Substitutions at an antibody interface with a carrier domain

The starting design was an antibody Fv modelled against a carrier domain-containing protein from Actinomycetes. It sat across both ends of the target chain and its last helix, using mainly heavy CDR2, heavy CDR3 and light CDR3.

Target sequence: MTAPALDDWLAEKIAGYLSVTPESVDRDRSLADYGLDSVYAVTLCGEIEDEFGLVVEPTLAWDHPTVNAMSDHLETLLGSGV

Starting design: VH: QVQLQESGPGLVKPSETLSLTCTVSGGSIISSNYSWGWIRQPPGKGLEWIGSIGRLGYTFYNPSLKSRVTISVDTSKNQFSLKMNSMTAADTAVYYCARIEVLSSPDDPGRPHAVLLYWGQGTLVTVSS VL: QSALTQPPSVSGAPGQRVAISCTGSSANIGSGGGVHWYQQLPRTAPKLLIYGNSNRLSGVPDRFSGSQSGTSASLVITGLQPEDEADYFCQSRDRSLRAAVFGTGTKVTVL

Modelled complex:
């Protein structure tokens, strides 16, 4: 099995919530600067759990505040971020 | 104490497929806390990451090798395996399996590190006609 | 080829200090994911010494220390011992490759 591209998956999720295209998401820009609120941050944790079977801290979007930072963290938890 | 042991052929003909197995003892491959990796080292040279398999069977591959590599798990035998297609002389190396562990960082607790903590002894694979 | 650059060799007398540099780029060492150091004794598998720039693994002597600044990292061995003669590899995750990259390796010789 080949792992999904987590940064692409995350960018698509973020783009969906912001009603923009995934290509327009700056993956190094703070999610708070995009206006991501705490309700969506919790929703995103649930989607990560459903998709990948990962239990993540509800503080995920604050501790790893960009698409790239979050992807790096999730890849570590999935065993790829050596 | 966990131990890892590589097994497989020491000699592979050019263009053929390498198949290696890593047997895990003293621990379970099913554990959700660990992932399992393959690394190689050409004789007298440095280390090259091949790839890993982790939770739910997700695999991660070095992009330079991705088209030729498959890593899989056999839970009934407590083993994980490497297949590498289209072998050439450049693929001659010592192949290592390893357990990947996620360690906390005392200086930055929100930034854990995935590290190659336990290694097998390595097995030499020579590609020769 | 994305490898981290290390000097091919360094040497010192017993009791001396040696330093091993590891130079990368903004995509790997400079991305802040941490630099790990492995010791490889002759004809053996590598063994983790230091992870996350400066965290010594349990059982590693405190004469080994690591640091990172910018796109470079360093492993320092003080009080050099004959058993420290080995190859040393740095390793970082490269964000653009989404893969581990290892340094070219440094042979430490104890004179």
């Amino acid at each position: 099995m080949t792992a999904p591209a987590l940064d692409d998956w995350l960018a698509e999720k973020i783009a969906g919530y912001l009603s923009v295209t995934p290509e327009s998401v700056d993956r190094d820009r703070s999610l708070a600067d995009y206006g991501l609120d705490s309700v969506y941050a919790v929703t995103l944790c649930g989607e990560i759990e459903d998709e990948f079977g990962l239990v993540v801290e509800p503080t995920l979007a604050w501790d790893h505040p960009t698409v790239n930072a979050m992807s790096d963290h999730l890849e570590t938890l999935l065993g790829s971020g050596v | 104490q966990v131990q890892l042991q590589e097994s497989g052929p020491g000699l592979v003909k050019p263009s053929e497929t390498l198949s290696l197995t890593c047997t895990v003892s003293g621990g379970s491959i099913i554990s959700s806390n660990y992932s399992w990796g393959w690394i190689r080292q050409p004789p007298g040279k440095g280390l090259e990451w091949i790839g890993s398999i982790g939770r739910l069977g997700y695999t991660f591959y070095n992009p330079s090798l991705k088209s030729r590599v498959t890593i899989s798990v056999d839970t009934s035998k407590n083993q994980f395996s490497l297949k590498m297609n289209s072998m050439t002389a450049a693929d001659t190396a010592v192949y290592y399996c390893a357990r990947i562990e996620v360690l906390s960082s005392p200086d930055d607790p929100g930034r854990p590190h995935a590290v190659l903590l336990y290694w097998g002894q390595g097995t030499l694979v020579t590609v020769s006609s | 080829q994305s490898a981290l650059t290390q000097p091919p060799s360094v040497s010192g007398a017993p009791g001396q200090r040696v330093a091993i540099s590891c130079t990368g780029s903004s995509a790997n060492i400079g991305s802040g994911g941490g630099v790990h150091w492995y010791q490889q004794l002759p004809r053996t598998a590598p063994k983790l010494l230091i992870y996350g720039n400066s965290n010594r693994l349990s059982g590693v002597p405190d004469r080994f220390s690591g640091s990172q600044s910018g796109t470079s990292a360093s492993l320092v061995i003080t009080g050099l011992q004959p058993e420290d003669e080995a190859d040393y590899f740095c390793q970082s995750r490269d964000r653009s490759l989404r893969a581990a990259v290892f340094g070219t390796g440094t042979k430490v010789t104890v004179l």

All structures and outcomes here were computed rather than measured, with each effect judged by how a structure prediction model rated the interface. Residues are numbered sequentially along each chain, not by an antibody numbering scheme.

Heavy Tyr58 and Phe60 rested on a nonpolar patch around target Ala3 and Leu78, while heavy Thr59 paired with the target's N-terminal backbone. Heavy Ile100, Ala114 and Leu116 joined light Gln91 and Ala100 around the target's last residue, Val82. Light Arg93, Arg95 and Arg98 formed salt bridges with an acidic surface made of target Asp7, Asp72 and Glu75.

Step 1 combined heavy Gly57Ser and His113Lys, and predicted binding was essentially unchanged. Serine in CDR2 only grazed target Met1, as glycine had, and lysine in CDR3 gave up a marginal contact with target Thr76. Both positions seemed peripheral, and two hydrogen bonds gained elsewhere brought no clear benefit. The starting design was retained.

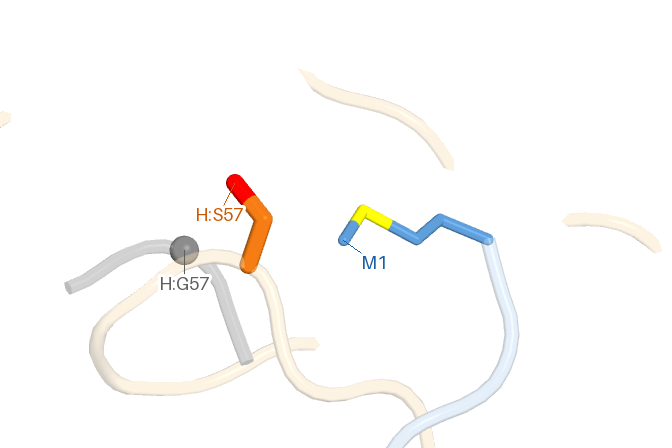
Heavy Gly57Ser beside target Met1, with the old side chain in gray, the new one in orange and target residues in blue. The close-ups each come from a single predicted structure, whose polar contacts are dashed; the text goes by what most predictions agree on, which may be fewer bonds.

In step 2, heavy Leu56Tyr with light Arg95Pro gave a poorer predicted binder. The leucine had packed against target Phe52, and the arginine had paired with target Asp72. The variant could not be placed reliably, but proline cannot form that salt bridge and may also have distorted light CDR3.

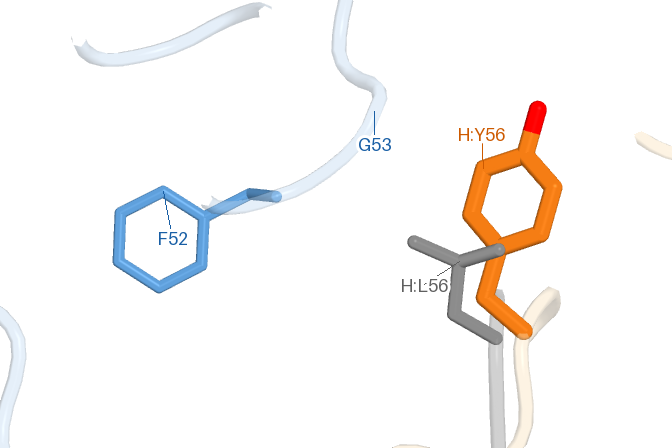
Heavy Leu56Tyr, overlaid on the earlier pose, near target Phe52 and Gly53.

Step 3 introduced heavy Phe60Tyr and Ala114Glu, and predicted binding was weaker. The phenylalanine had touched target Ala3, Leu78 and Ser80, and the alanine target Val82. No dependable pose emerged. Both substitutions added polar groups at largely nonpolar contacts, where shedding water would probably be costly.

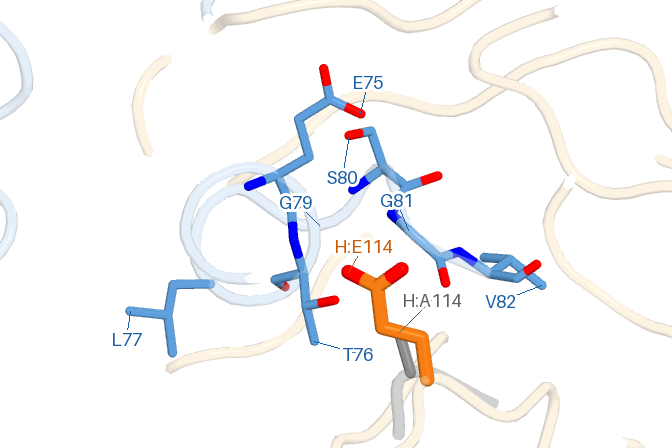
Heavy Ala114Glu, overlaid on the earlier pose, near target Thr76, Gly79 and Val82.

Step 4, light Arg93Gly with light Ala100Ile, produced a far poorer predicted binder. The arginine had bridged to target Asp72 and Glu75 and lain against Gly81, while the alanine had touched target Val82. The new contacts were uncertain, but glycine removed the charge, and isoleucine may have crowded the target's tail.

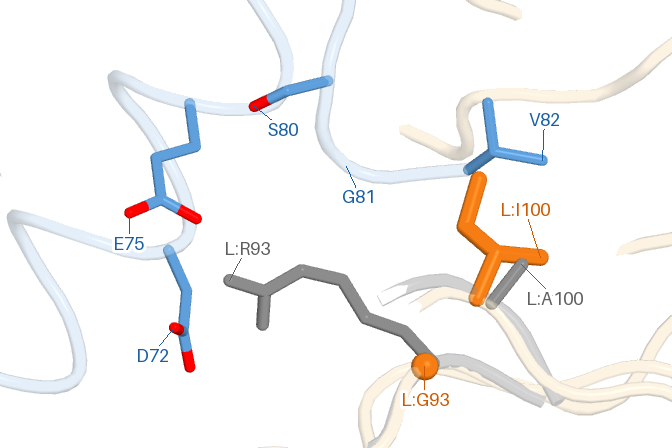
Light Arg93Gly and Ala100Ile, overlaid on the earlier pose, with target Asp72, Glu75 and Val82.

With heavy Gly54Val and light Arg93Val in step 5, predicted binding was much weaker. The model found no convincing placement. Valine could not replace the arginine's salt bridges, and in heavy CDR2 a branched side chain may have fitted badly where glycine had just reached target Leu78.

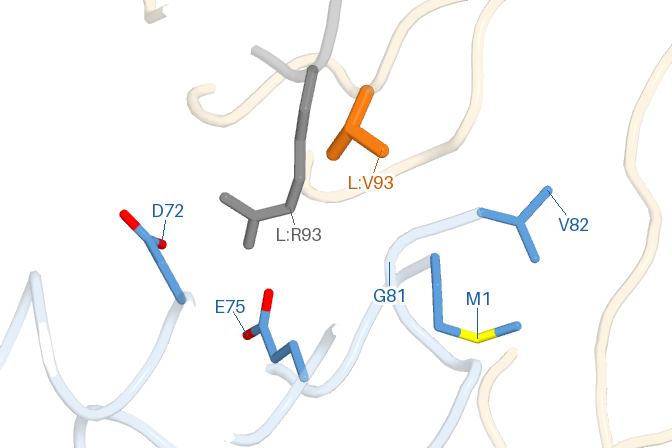
Light Arg93Val with target Asp72, Glu75 and Gly81.

Step 6 paired heavy Arg55Glu with light Arg93Leu, and the variant was expected to be a much weaker binder. Heavy Arg55 had hydrogen-bonded to the backbone of target Gly53 and packed against Leu54. Although the new pose was unresolved, losing two positive charges and adding a negative one plausibly worked against this acidic target.

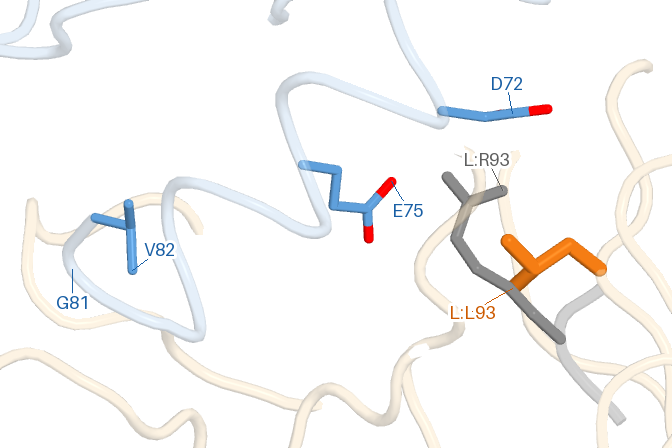
Light Arg93Leu with target Asp72, Glu75, Gly81 and Val82.

Step 7 made heavy Leu56Asn and Phe60Val, giving a better predicted binder. Asparagine exchanged packing against target Phe52 for a hydrogen bond to its backbone. Valine kept the contact with target Ser80 but no longer packed against Ala3 or Leu78. Nearby, heavy Arg55 gained a backbone hydrogen bond with target Leu78, and heavy Tyr58 gained bonds to target Glu75 and the Leu6 backbone. The loop seemed to have settled differently, offsetting lost contacts with target Met1 and Val82. Neither substitution could be credited alone, and both entered the best design so far.

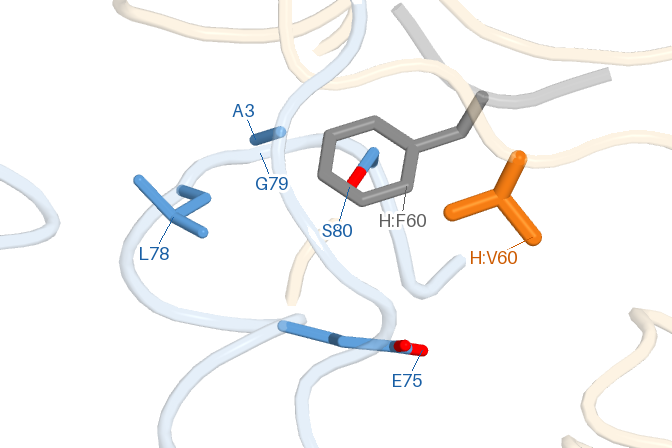
Heavy Phe60Val with target Ala3, Leu78 and Ser80.

In step 8, light Arg95Tyr and Arg98Tyr made predicted binding far weaker. These CDR3 arginines had formed salt bridges, the first with target Asp72 and the second with Asp7 and Glu75. The variant had no reliable pose, but the result suggested that bulk and a hydroxyl group could not stand in for positive charge.

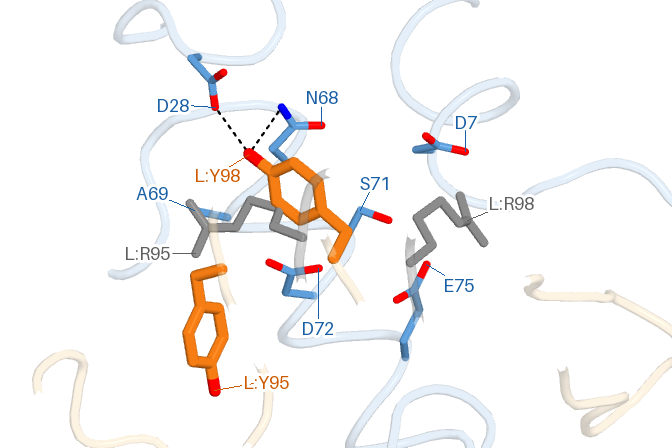
Light Arg95Tyr and Arg98Tyr with target Asp7, Asn68, Asp72 and Glu75.

Step 9 combined heavy Gly54Val, Tyr58Ile and His113Pro with light Arg93Ile and yielded a much poorer predicted binder. The glycine and histidine had made only glancing contacts, whereas the tyrosine had packed against target Ala3, Leu6, Glu75 and Leu78. Losing its ring and hydroxyl, or the arginine's salt bridges, could have been responsible. With four substitutions and no trustworthy pose, the causes could not be separated.

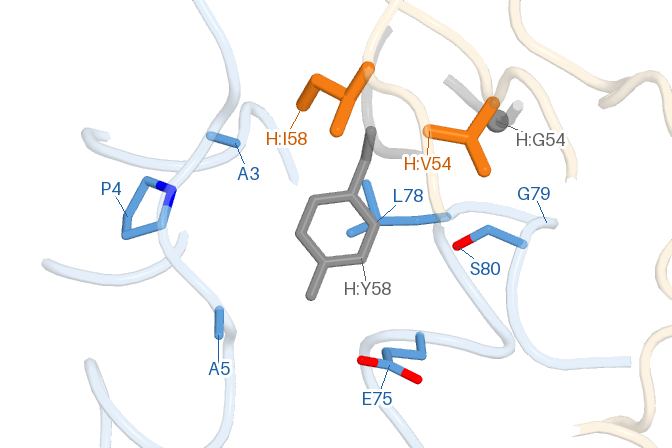
Heavy Tyr58Ile and Gly54Val, overlaid on the earlier pose, with target Ala3, Glu75 and Leu78.

After heavy Ile29Val and Gly54Ala in step 10, predicted binding was stronger. Heavy position 29, in CDR1, had no consistent target contact before or after. Alanine packed against target Leu78, which glycine had only brushed, although heavy Arg55 lost its backbone bond to that residue. The added methyl group probably filled a small gap, but an indirect effect from CDR1 remained possible. Both substitutions were carried forward.

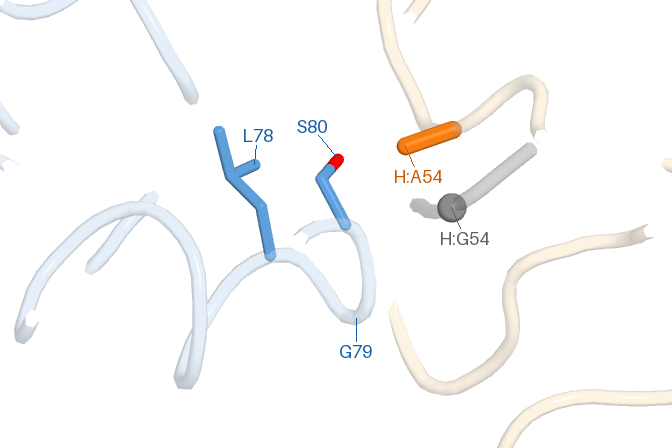
Heavy Gly54Ala with target Leu78, Gly79 and Ser80.

Step 11 tried heavy Val60Phe with light Gly33Arg, and the result was a far poorer predicted binder than the best design so far. Phenylalanine reached target Glu75 and Leu78 as well as Ser80. In light CDR1, where glycine had made no lasting contact, arginine paired with target Asp72 and hydrogen-bonded to Thr76. Meanwhile heavy Tyr58 exchanged its hold on target Leu6 for a bond to Glu51, and heavy Arg55 left target Leu78. These mixed changes did not explain so large a decline.

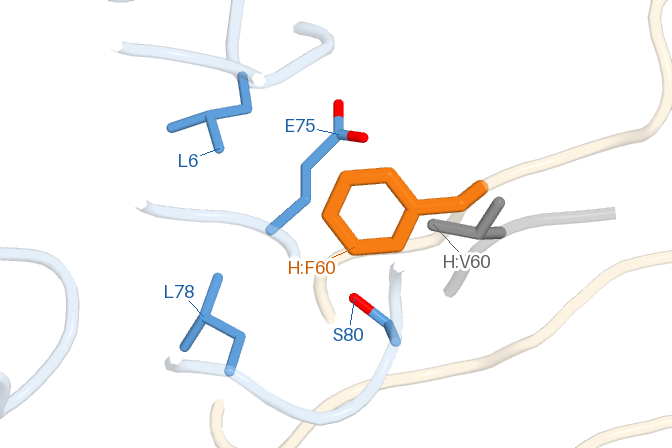
Heavy Val60Phe with target Leu6, Glu75, Leu78 and Ser80.

In step 12, heavy Arg55Gln with light Gly33Arg weakened predicted binding. Light Arg33 again paired with target Asp72, but glutamine kept neither the hydrogen bond to target Gly53 nor the packing against Leu78, and heavy Pro112 came away from target Thr76. Those losses may have outweighed the new salt bridge and other added contacts.

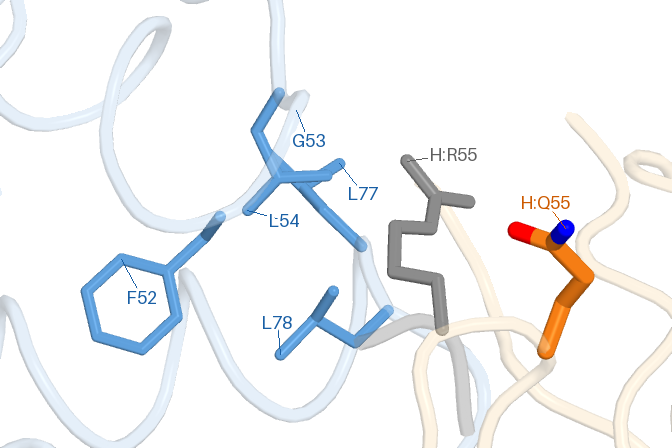
Heavy Arg55Gln with target Gly53, Leu54 and Leu78.

Step 13 brought together heavy Ala54Leu, Tyr58Arg and Ala114Leu with light Arg95Ser, and was expected to give a much weaker binder. The alanines had lain against target Leu78 and Gly79 respectively, where leucines may have been too large. The other substitutions removed an aromatic ring from the nonpolar patch and a charged partner of target Asp72. No pose was secure enough to distinguish these explanations.

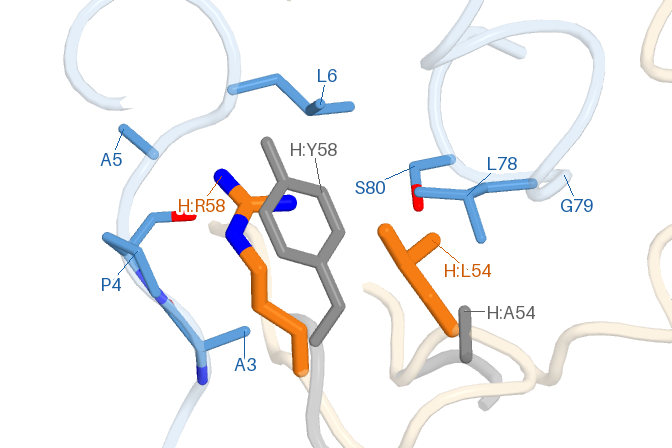
Heavy Tyr58Arg and Ala54Leu, overlaid on the earlier pose, with target Ala3, Leu6 and Leu78.

Light Arg93Ser and Arg95Lys, in step 14, gave a far poorer predicted binder. Both arginines had paired with target Asp72, and the first also with Glu75. The new contacts could not be established. Keeping a positive charge at light position 95 was not enough, perhaps because Arg93 mattered more or because lysine lacks arginine's broad hydrogen-bonding group.

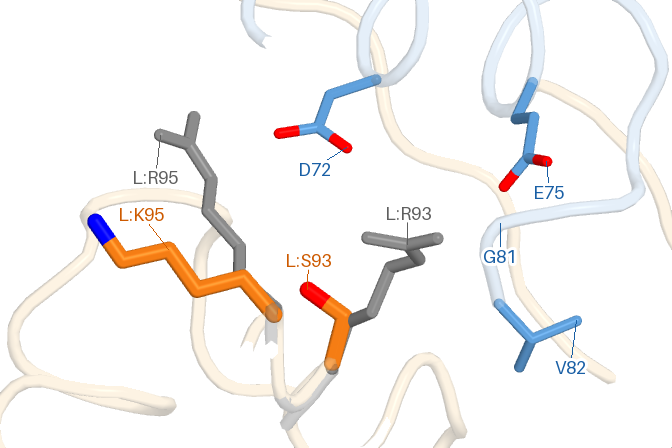
Light Arg93Ser and Arg95Lys, overlaid on the earlier pose, with target Asp72 and Glu75.

Step 15 combined heavy Arg55Gln, Val60Phe and Pro112Leu with light Gly33Arg, and predicted binding was stronger. Light Arg33 now formed salt bridges with both target Asp72 and Glu75 and bonded to the Asp72 backbone. Phenylalanine added target Ala3 and Leu78 to valine's contact with Ser80, and heavy framework residue Trp49 reached target Val82. Glutamine only skimmed the target, and leucine in CDR3 touched target His73 and Thr76 more lightly than proline had.

Three of these substitutions had appeared in poorer predicted binders in steps 11 and 12. Replacing the rigid proline may have let the interface resettle, but those three were never tested together without it, so the gain belonged to the combination. All four entered the best design so far.

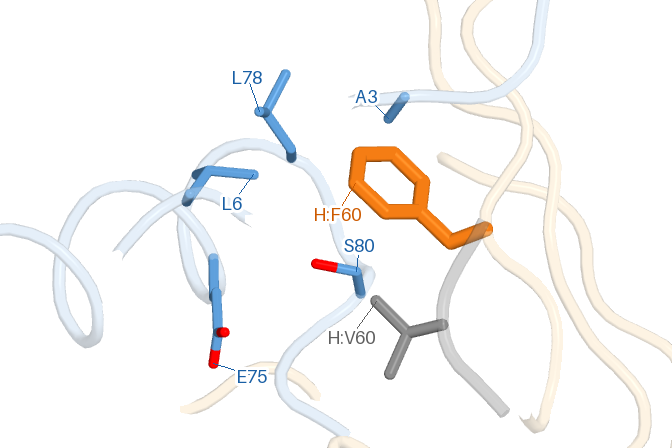
Heavy Val60Phe with target Ala3, Leu78 and Ser80.

Step 16 introduced heavy Gly57Asp and Phe60Asn, making a poorer predicted binder. Aspartate lost glycine's faint contact with target Met1, and asparagine held target Ser80 but not Ala3 or Leu78. Neighbouring contacts shifted, and heavy Asn56 lost its bond to target Phe52. Since valine had served at heavy position 60 in step 7, polarity or the added negative charge seemed a likelier cause than smaller size alone.

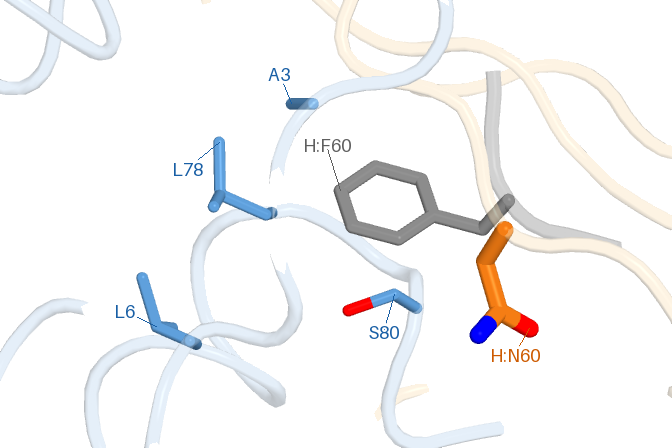
Heavy Phe60Asn with target Ala3, Leu6, Leu78 and Ser80.

In step 17, heavy Ile100Ala with light Arg33His left predicted binding far weaker. Alanine scarcely reached target Gly79 and Val82, against which the CDR3 isoleucine had packed. Histidine, shorter than arginine and mostly neutral, still touched target Asp72 but formed neither salt bridge. Heavy Tyr58 also lost packing at the target's N-terminus. Either substitution could have driven the decline, and neither was kept.

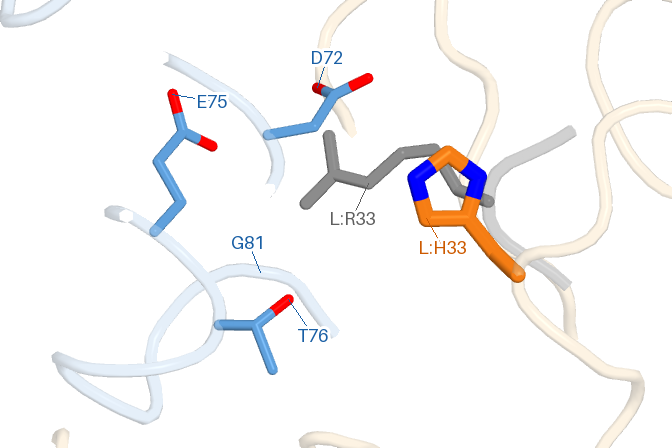
Light Arg33His with target Asp72, Glu75 and Thr76.

The design from step 15 was the best overall and a far better predicted binder than the start, with a confidently modelled interface. It carried heavy Ile29Val, Gly54Ala, Arg55Gln, Leu56Asn and Pro112Leu and light Gly33Arg, while heavy position 60 had returned to phenylalanine.

Final design: VH: QVQLQESGPGLVKPSETLSLTCTVSGGSVISSNYSWGWIRQPPGKGLEWIGSIAQNGYTFYNPSLKSRVTISVDTSKNQFSLKMNSMTAADTAVYYCARIEVLSSPDDPGRLHAVLLYWGQGTLVTVSS VL: QSALTQPPSVSGAPGQRVAISCTGSSANIGSGRGVHWYQQLPRTAPKLLIYGNSNRLSGVPDRFSGSQSGTSASLVITGLQPEDEADYFCQSRDRSLRAAVFGTGTKVTVL

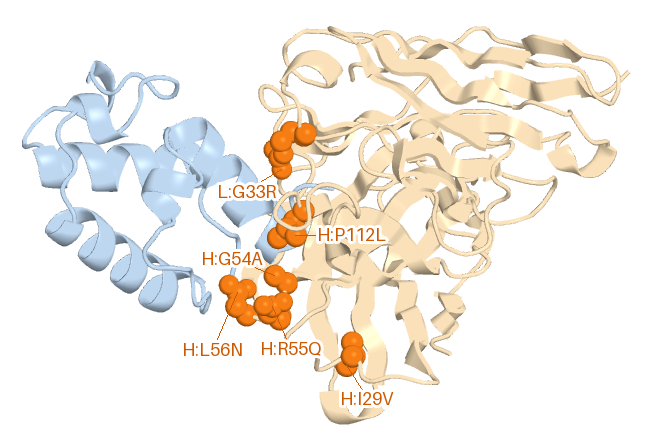
The whole final complex, with the target in pale blue, the binder in pale orange and side chains that differ from the start as orange spheres.

Against this target, the predictions favored arginines facing the acidic surface: light Arg33, Arg93 and Arg95 around target Asp72 and Glu75, and light Arg98 at Asp7 and Asp8. Every variant lacking light Arg93 was a far poorer predicted binder, although it was never replaced alone. They also favored a nonpolar enclosure for target Val82, built from heavy Trp49, Ile100, Ala114 and Leu116 and light Ala100. In heavy CDR2, the preferred arrangement had a small alanine at 54 against target Leu78, asparagine at 56 and threonine at 59 bonding to the target backbone, tyrosine at 58 over the target's N-terminus, and a nonpolar residue at 60 whose best size depended on the other substitutions.

The predictions disfavored combinations that removed the light-chain arginines, added acidic residues, or put larger side chains at heavy 54, heavy 114 or light 100. New contacts alone did not ensure stronger predicted binding, so a substitution was best judged together with those that accompanied it.